# Substitutions in an antibody Fv against a Shewanella Cro/CI family regulator

The target is a Cro/CI family transcriptional regulator from Shewanella.

Target sequence: MKTQDAINHFGGDDKAGRKTLAQTLHISQASVSQWGENVPRLQALLLEKITNGALKANDPLLVQLQLNHAA

Starting Fv, numbered sequentially along each of VH and VL: VH: QVQLVESGPEMRKPGESLKISCKTSGYTFTGSEIAWVRQLPGKGLQWMGIINPLESEIRYHPSVQGHVTMSTDSSLTTAYLQWSSLKASDTGIYYCARLNLYSNEDDDFDSWGQGTLVTVSS VL: DIQLTQSPDSLAVSLGERATINCKSSQSLANDIVLQLLMAWYQHKSGQPPKLLFFWVSPRQSGVSDRFSGSGSGTDFTLTIDNLQAEDVALYYCQHYLYGGLNFGQGTKLEIK

Structure prediction before any mutation:
């Protein structure tokens, strides 16, 4: 999951998107600013669940676990 | 490969000082938090505190605040837990753990040291 | 501060059967999906460090059997171990990580009947 895609999902501009993203995850905006290009693995898994799959973590183990859980 | 290697077992008397260590390797030391978790005799796992090596920010569990000090040395990639005055009730096993909740460096969410046995008796 | 209470304190289950361990939080997590998704389960065997089985949101950690699964919401969370094997004898802890704390339940001892 790209950090910019997560930011864009939560706001019209980058400042508003980072603020809403940080509030949604219960973390600081400074933490979001330190992510670099990719969303950290745990935060990406949380965002996929929060957004009902609109943001994709694409974690191979999460996909396997979700398939087993849905059965 | 992420590794946390704790210092060896310690025996002390009440009132003595002690500093134990947790040497880390295989990841960027300042990129993750270090937690100390203890198990006292007949008790479950209890967190003692979390230190951020980048900012030297420390959060202590209220039950140990003022009794222990946590620190790090980034040049040695080592975390420390120390007592200025041990109590008999400090007898237990002390684990360090790396918490990878906010980085992309590897797939592990945590990594643990083997534990340090601390025995405090008269 | 969130307190976690596990039940039972100890459990004996026959080989090949299902073990069920419950965890209850002192505060309802029903209105905050992030807080619910950050519940975790740990296994602790004597002479070894604690082993993370999974966060509720995350896949099972490397080296964790498919026999381990979690469920629950609100205040009530459950660890299920299917097809119990001898190597599953351990202490089990629910744990919550958020707001800079690592709150553990009191632990549940699992034994073979």

All structures and binding effects described here are predicted by computation, and none is measured.

## Trial 1: VH Y102Q+F109L

Both substitutions remove aromatic rings from CDR-H3, where VH Y102 rests against target I27 and VH F109 against target R41 and L42. Swapped into the starting sequence, the pair does not appreciably alter predicted binding, and it is not adopted. The variant cannot be placed reliably on the target, so its contacts are unknown.

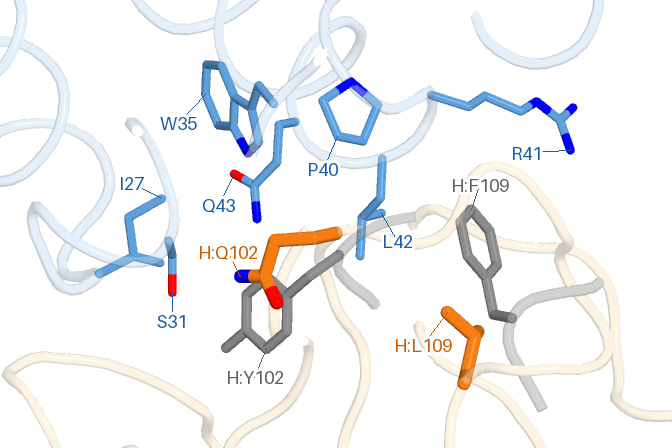
VH Y102Q+F109L, with old side chains in gray, new ones in orange and target residues, including I27, R41 and L42, in blue. Throughout, dashed lines are the polar contacts of just the one model drawn; the text goes by what most predictions agree on, which may be fewer bonds.

## Trial 2: VL R60P

VL R60, in CDR-L2, only grazes target L61, L65 and N68. With proline here, the binder is predicted to be on par with the parent sequence, which is retained. The variant's placement is uncertain, but the result suggests that the arginine side chain contributes little.

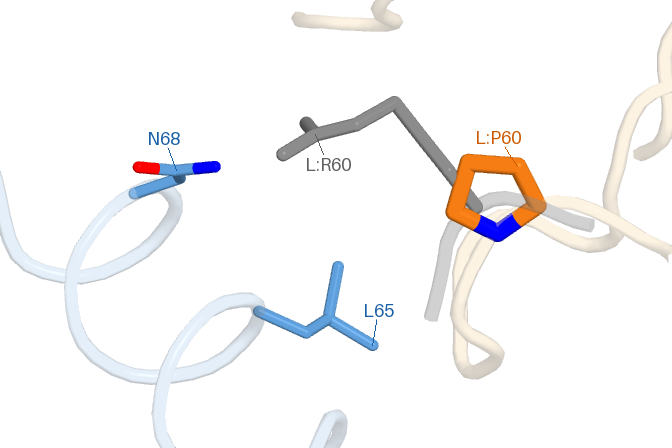
VL R60P beside target L65 and N68.

## Trial 3: VL S58A+L98F

VL S58 in CDR-L2 lightly touches target L45 and L65, while VL L98 in CDR-L3 brushes target H26. Modeling suggests that the binder retains its affinity upon S58A+L98F, and the parent sequence stands.

VL A58 still grazes target L45, and VL F98 has no stable partner. Elsewhere, VL W56 gains packing and a backbone hydrogen bond with target H69, while VL Y99 loses its hydrogen bond to target H26. These changes may offset each other.

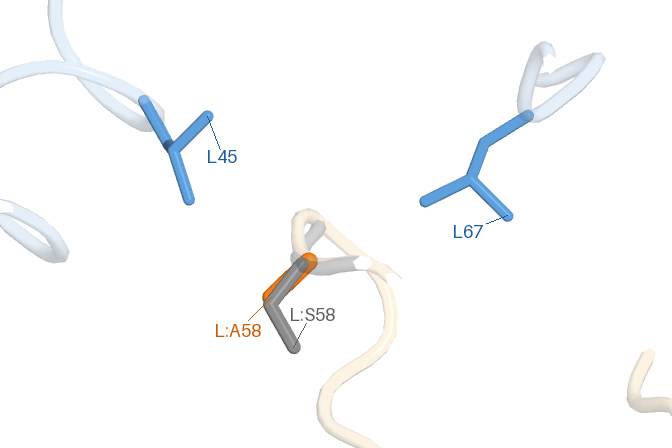
VL S58A with target L45 and L67.

## Trial 4: VL I33W

VL I33, in CDR-L1, makes marginal contact with target I50. With I33W applied, binding is expected to be reduced, so isoleucine stays. No dependable model of the complex emerges, although the indole may be too bulky for this position.

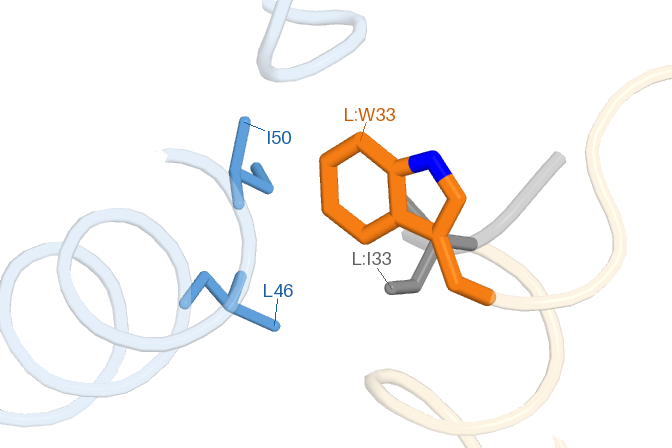
VL I33W, overlaid on the parent's pose, near target L46 and I50.

## Trial 5: VL P59K

VL P59, in CDR-L2, lies against target L45 and L61. Placing lysine here brings predicted binding down relative to the parent sequence, and the substitution is dropped. The new contacts are unresolved, but a charged amine would plausibly be costly to bury among leucines.

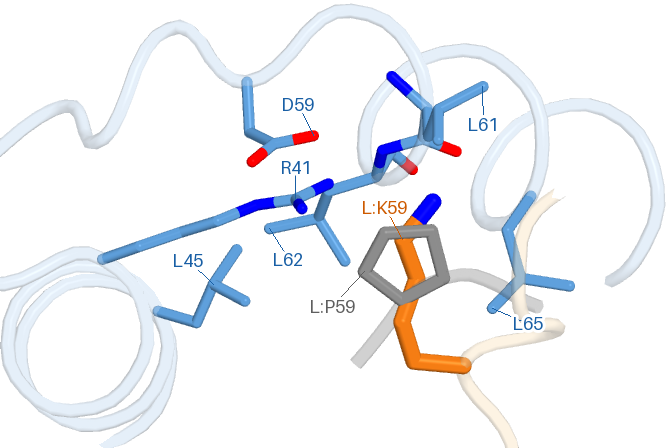
VL P59K, overlaid on the parent's pose, with target residues including L45, L61 and L65.

## Trial 6: VL W56L

VL W56, also in CDR-L2, has no persistent contact with the target. The W56L variant is predicted to bind more strongly and becomes the parent sequence.

The leucine likewise lacks a steady partner in this model, but VL V34 gains packing against target L46. The benefit may be indirect, with a smaller side chain letting the neighboring loops settle against the target helix.

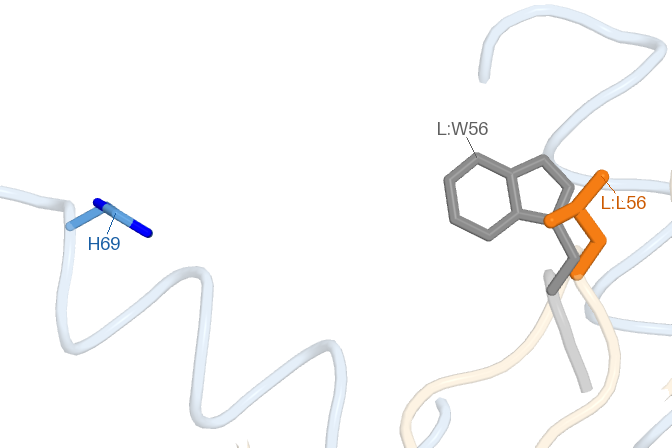
VL W56L with target H69.

## Trial 7: VL Q36F

VL Q36, in CDR-L1, does not consistently touch the target. Swapped into the parent sequence, Q36F impairs computed binding and is set aside. The phenylalanine finds no stable partner either, so the contacts do not explain the loss.

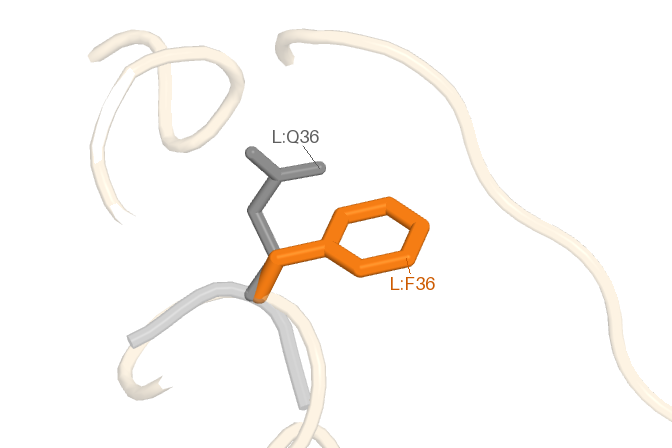
VL Q36F, with no target residue close enough to be drawn.

## Trial 8: VL D32T

VL D32, in CDR-L1, lies against target H26 and forms a hydrogen bond with it. Threonine here gives a predicted poorer binder than the parent sequence, so aspartate is kept. The variant's binding geometry is uncertain, but a short, neutral hydroxyl side chain may not reproduce the carboxylate's bond to the histidine.

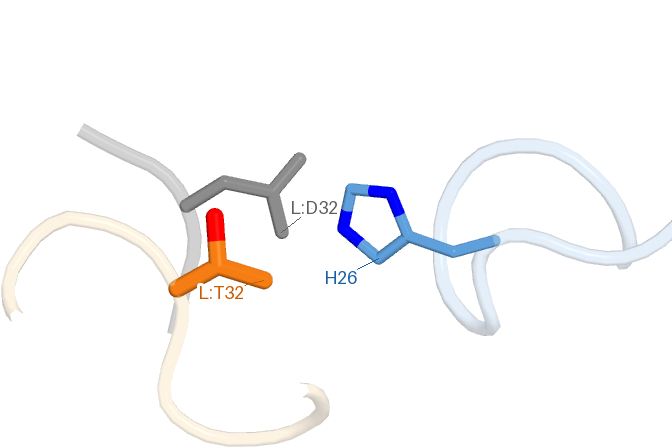
VL D32T beside target H26.

## Trial 9: VL L38F+V57N

VL L38 in CDR-L1 contacts target L42 and L46, and VL V57 in CDR-L2 contacts target L45 and L46. Modeling suggests that the binder loses a great deal of affinity upon L38F+V57N, and the pair is discarded.

No reliable pose is found. Crowding by phenylalanine or a polar amide facing leucines could each disrupt this hydrophobic patch, and the trial cannot separate them.

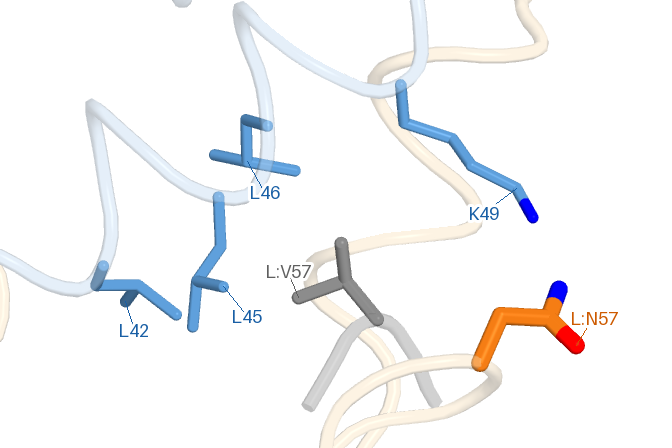
VL V57N, overlaid on the parent's pose, with target L42, L45, L46 and K49.

## Trial 10: VL L38V+F55W

This pair shortens VL L38, which meets target L42 and L46, and enlarges the framework residue VL F55, which meets target L42. With both applied, binding is expected to be greatly reduced, and neither is kept.

The complex cannot be modeled with confidence. Both replacements are hydrophobic, which suggests that shape also matters around target L42, although neither can be blamed individually.

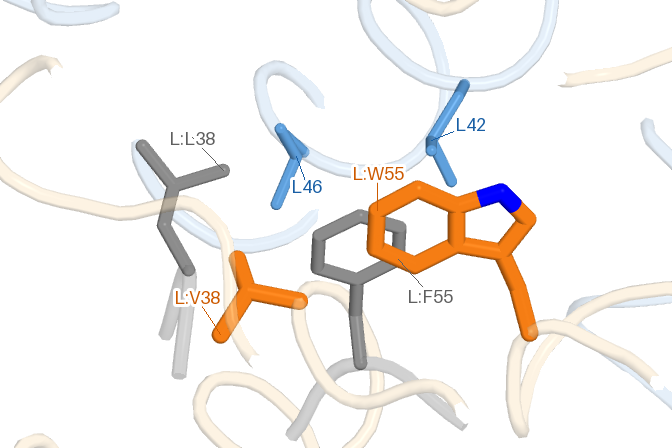
VL L38V+F55W with target L42 and L46.

## Trial 11: VH L101R + VL P59I

VH L101 in CDR-H3 skims target P40, L42 and Q43, while VL P59 now rests on target L61. Together the substitutions bring predicted binding up relative to the parent sequence, and both are carried forward.

VH R101 makes a backbone hydrogen bond to target Q43, and VL I59 reaches target L61, Q64 and L65. VH D107 trades its backbone hydrogen bond to target R41 for a salt bridge, and VL Q36 and L37 gain contact with target L67. Packing is lost between VL F55 and target L42, and between VL V57 and target L45. Isoleucine plausibly suits this leucine-rich surface better than lysine does, but its share of the gain is not isolated.

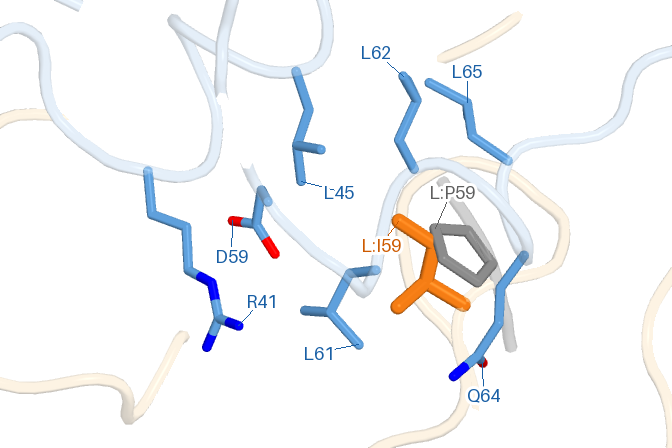
VL P59I with target residues including L61, Q64 and L65.

## Trial 12: VH L99Y+F109W

In CDR-H3, VH L99 has no lasting target contact, and VH F109 sits against target L42. The L99Y+F109W variant is predicted to bind more strongly and becomes the parent sequence.

VH Y99 still has no stable partner, and VH W109 keeps the contact with target L42. That leucine regains VL F55 but loses a contact that VL L56 makes in the parent, while VH D107 adds packing against target R41. The larger rings may brace the loop, though either could be responsible.

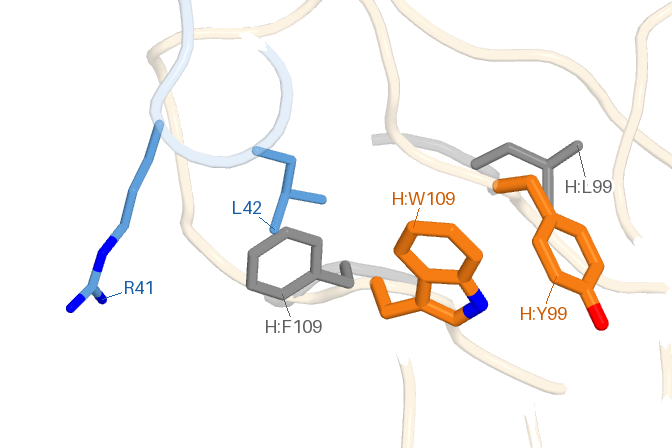
VH L99Y+F109W with target R41 and L42.

## Trial 13: VL Q36F

The same substitution recurs in a new setting, as VL Q36 now lies against target L67. Swapped into this parent sequence, Q36F again impairs predicted binding and is not adopted.

Phenylalanine preserves the contact with target L67, but VL L56 loses its packing on target L45. Since the ring gains no new partner in either background, it may add bulk that CDR-L1 accommodates poorly.

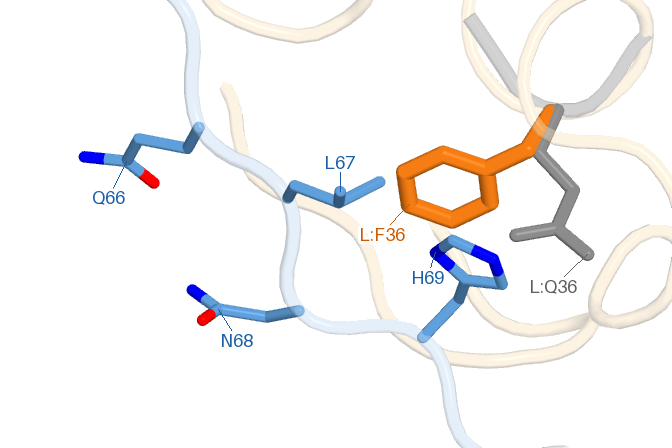
VL Q36F with target Q66, L67, N68 and H69.

## Trial 14: VH D107N

VH D107, in CDR-H3, engages target R41 through packing and a salt bridge. With the neutral amide in its place, the binder is predicted to be on par with the parent sequence, which is retained.

VH N107 keeps the packing without the salt bridge. VL S73 gains contact with target L67, and VH Y102 loses contact with target I27. The charge pair may be worth little, as is common when desolvation offsets the attraction.

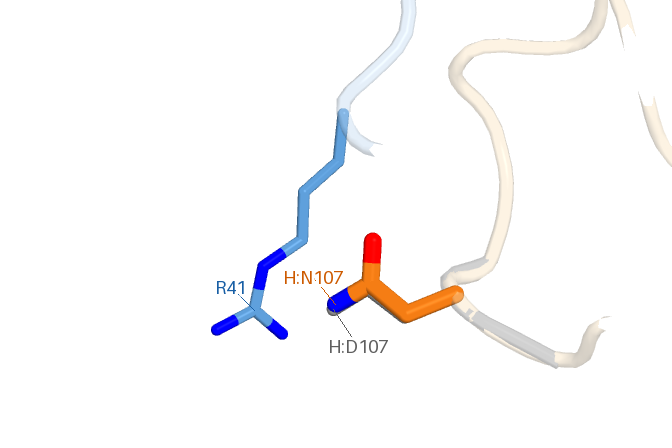
VH D107N beside target R41.

## Trial 15: VH G31N+Y102D

VH G31 in CDR-H1 scarcely reaches target Q34, and VH Y102 in CDR-H3 leans on target I27 and S31. Modeling suggests that the binder gains affinity upon G31N+Y102D, and both are kept.

VH N31 packs against target Q34 and hydrogen-bonds to it, and VH D102 does the same with target S31 and W35. VL V57 and S73 also gain contact with target L67. Compact polar side chains appear to suit the hydrogen-bonding groups on this helix, although their separate contributions are unknown.

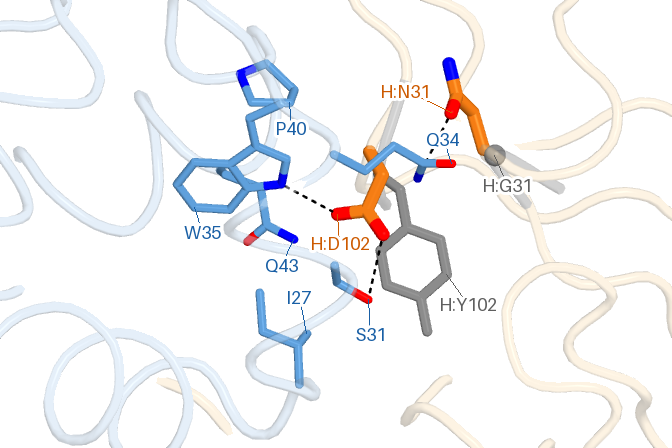
VH G31N+Y102D with target residues including S31, Q34 and W35.

## The resulting design

The best design combines VH G31N+L99Y+L101R+Y102D+F109W with VL W56L+P59I. It is predicted to bind far better than the starting Fv, and its interface is modeled with confidence.

Final sequence: VH: QVQLVESGPEMRKPGESLKISCKTSGYTFTNSEIAWVRQLPGKGLQWMGIINPLESEIRYHPSVQGHVTMSTDSSLTTAYLQWSSLKASDTGIYYCARYNRDSNEDDDWDSWGQGTLVTVSS VL: DIQLTQSPDSLAVSLGERATINCKSSQSLANDIVLQLLMAWYQHKSGQPPKLLFFLVSIRQSGVSDRFSGSGSGTDFTLTIDNLQAEDVALYYCQHYLYGGLNFGQGTKLEIK

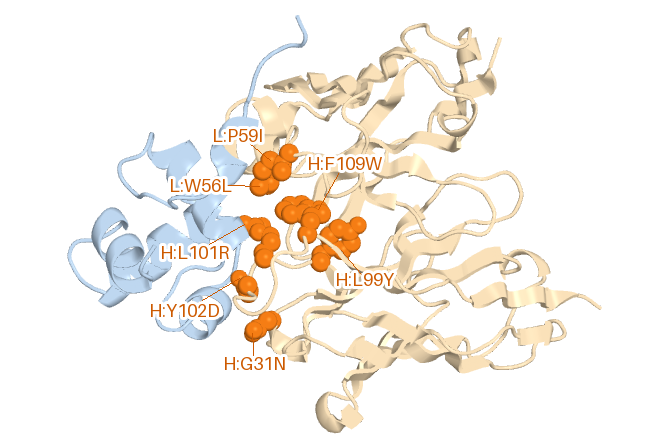
The whole final complex, with the target in pale blue, the binder in pale orange and side chains that differ from the start as orange spheres.

## What the target wants from a binder

The predictions favor closely fitted hydrophobic side chains over target L42, L45, L46 and I50, supplied by VH W109 and VL I33, V34, L37, F55 and L56. Leucine in place of tryptophan at VL 56 is the only gain traced to a single substitution. The nonpolar surface continues over target L61, L65 and L67, where VL I59 and L37 provide aliphatic partners.

Around this core, the models favor hydrogen-bonding side chains: VL D32 for target H26, VH N31 for target Q34, and VH D102 for target S31 and W35. VH R101 bonds to target Q43 and the backbone of target L25. Opposite target R41, aspartate and asparagine serve about equally at VH 107.

The predictions disfavor tryptophan at VL 33, phenylalanine at VL 36, lysine at VL 59 and threonine at VL 32. The largest computed losses come from changing VL L38 together with VL F55 or V57, so the predictions favor leaving this cluster intact.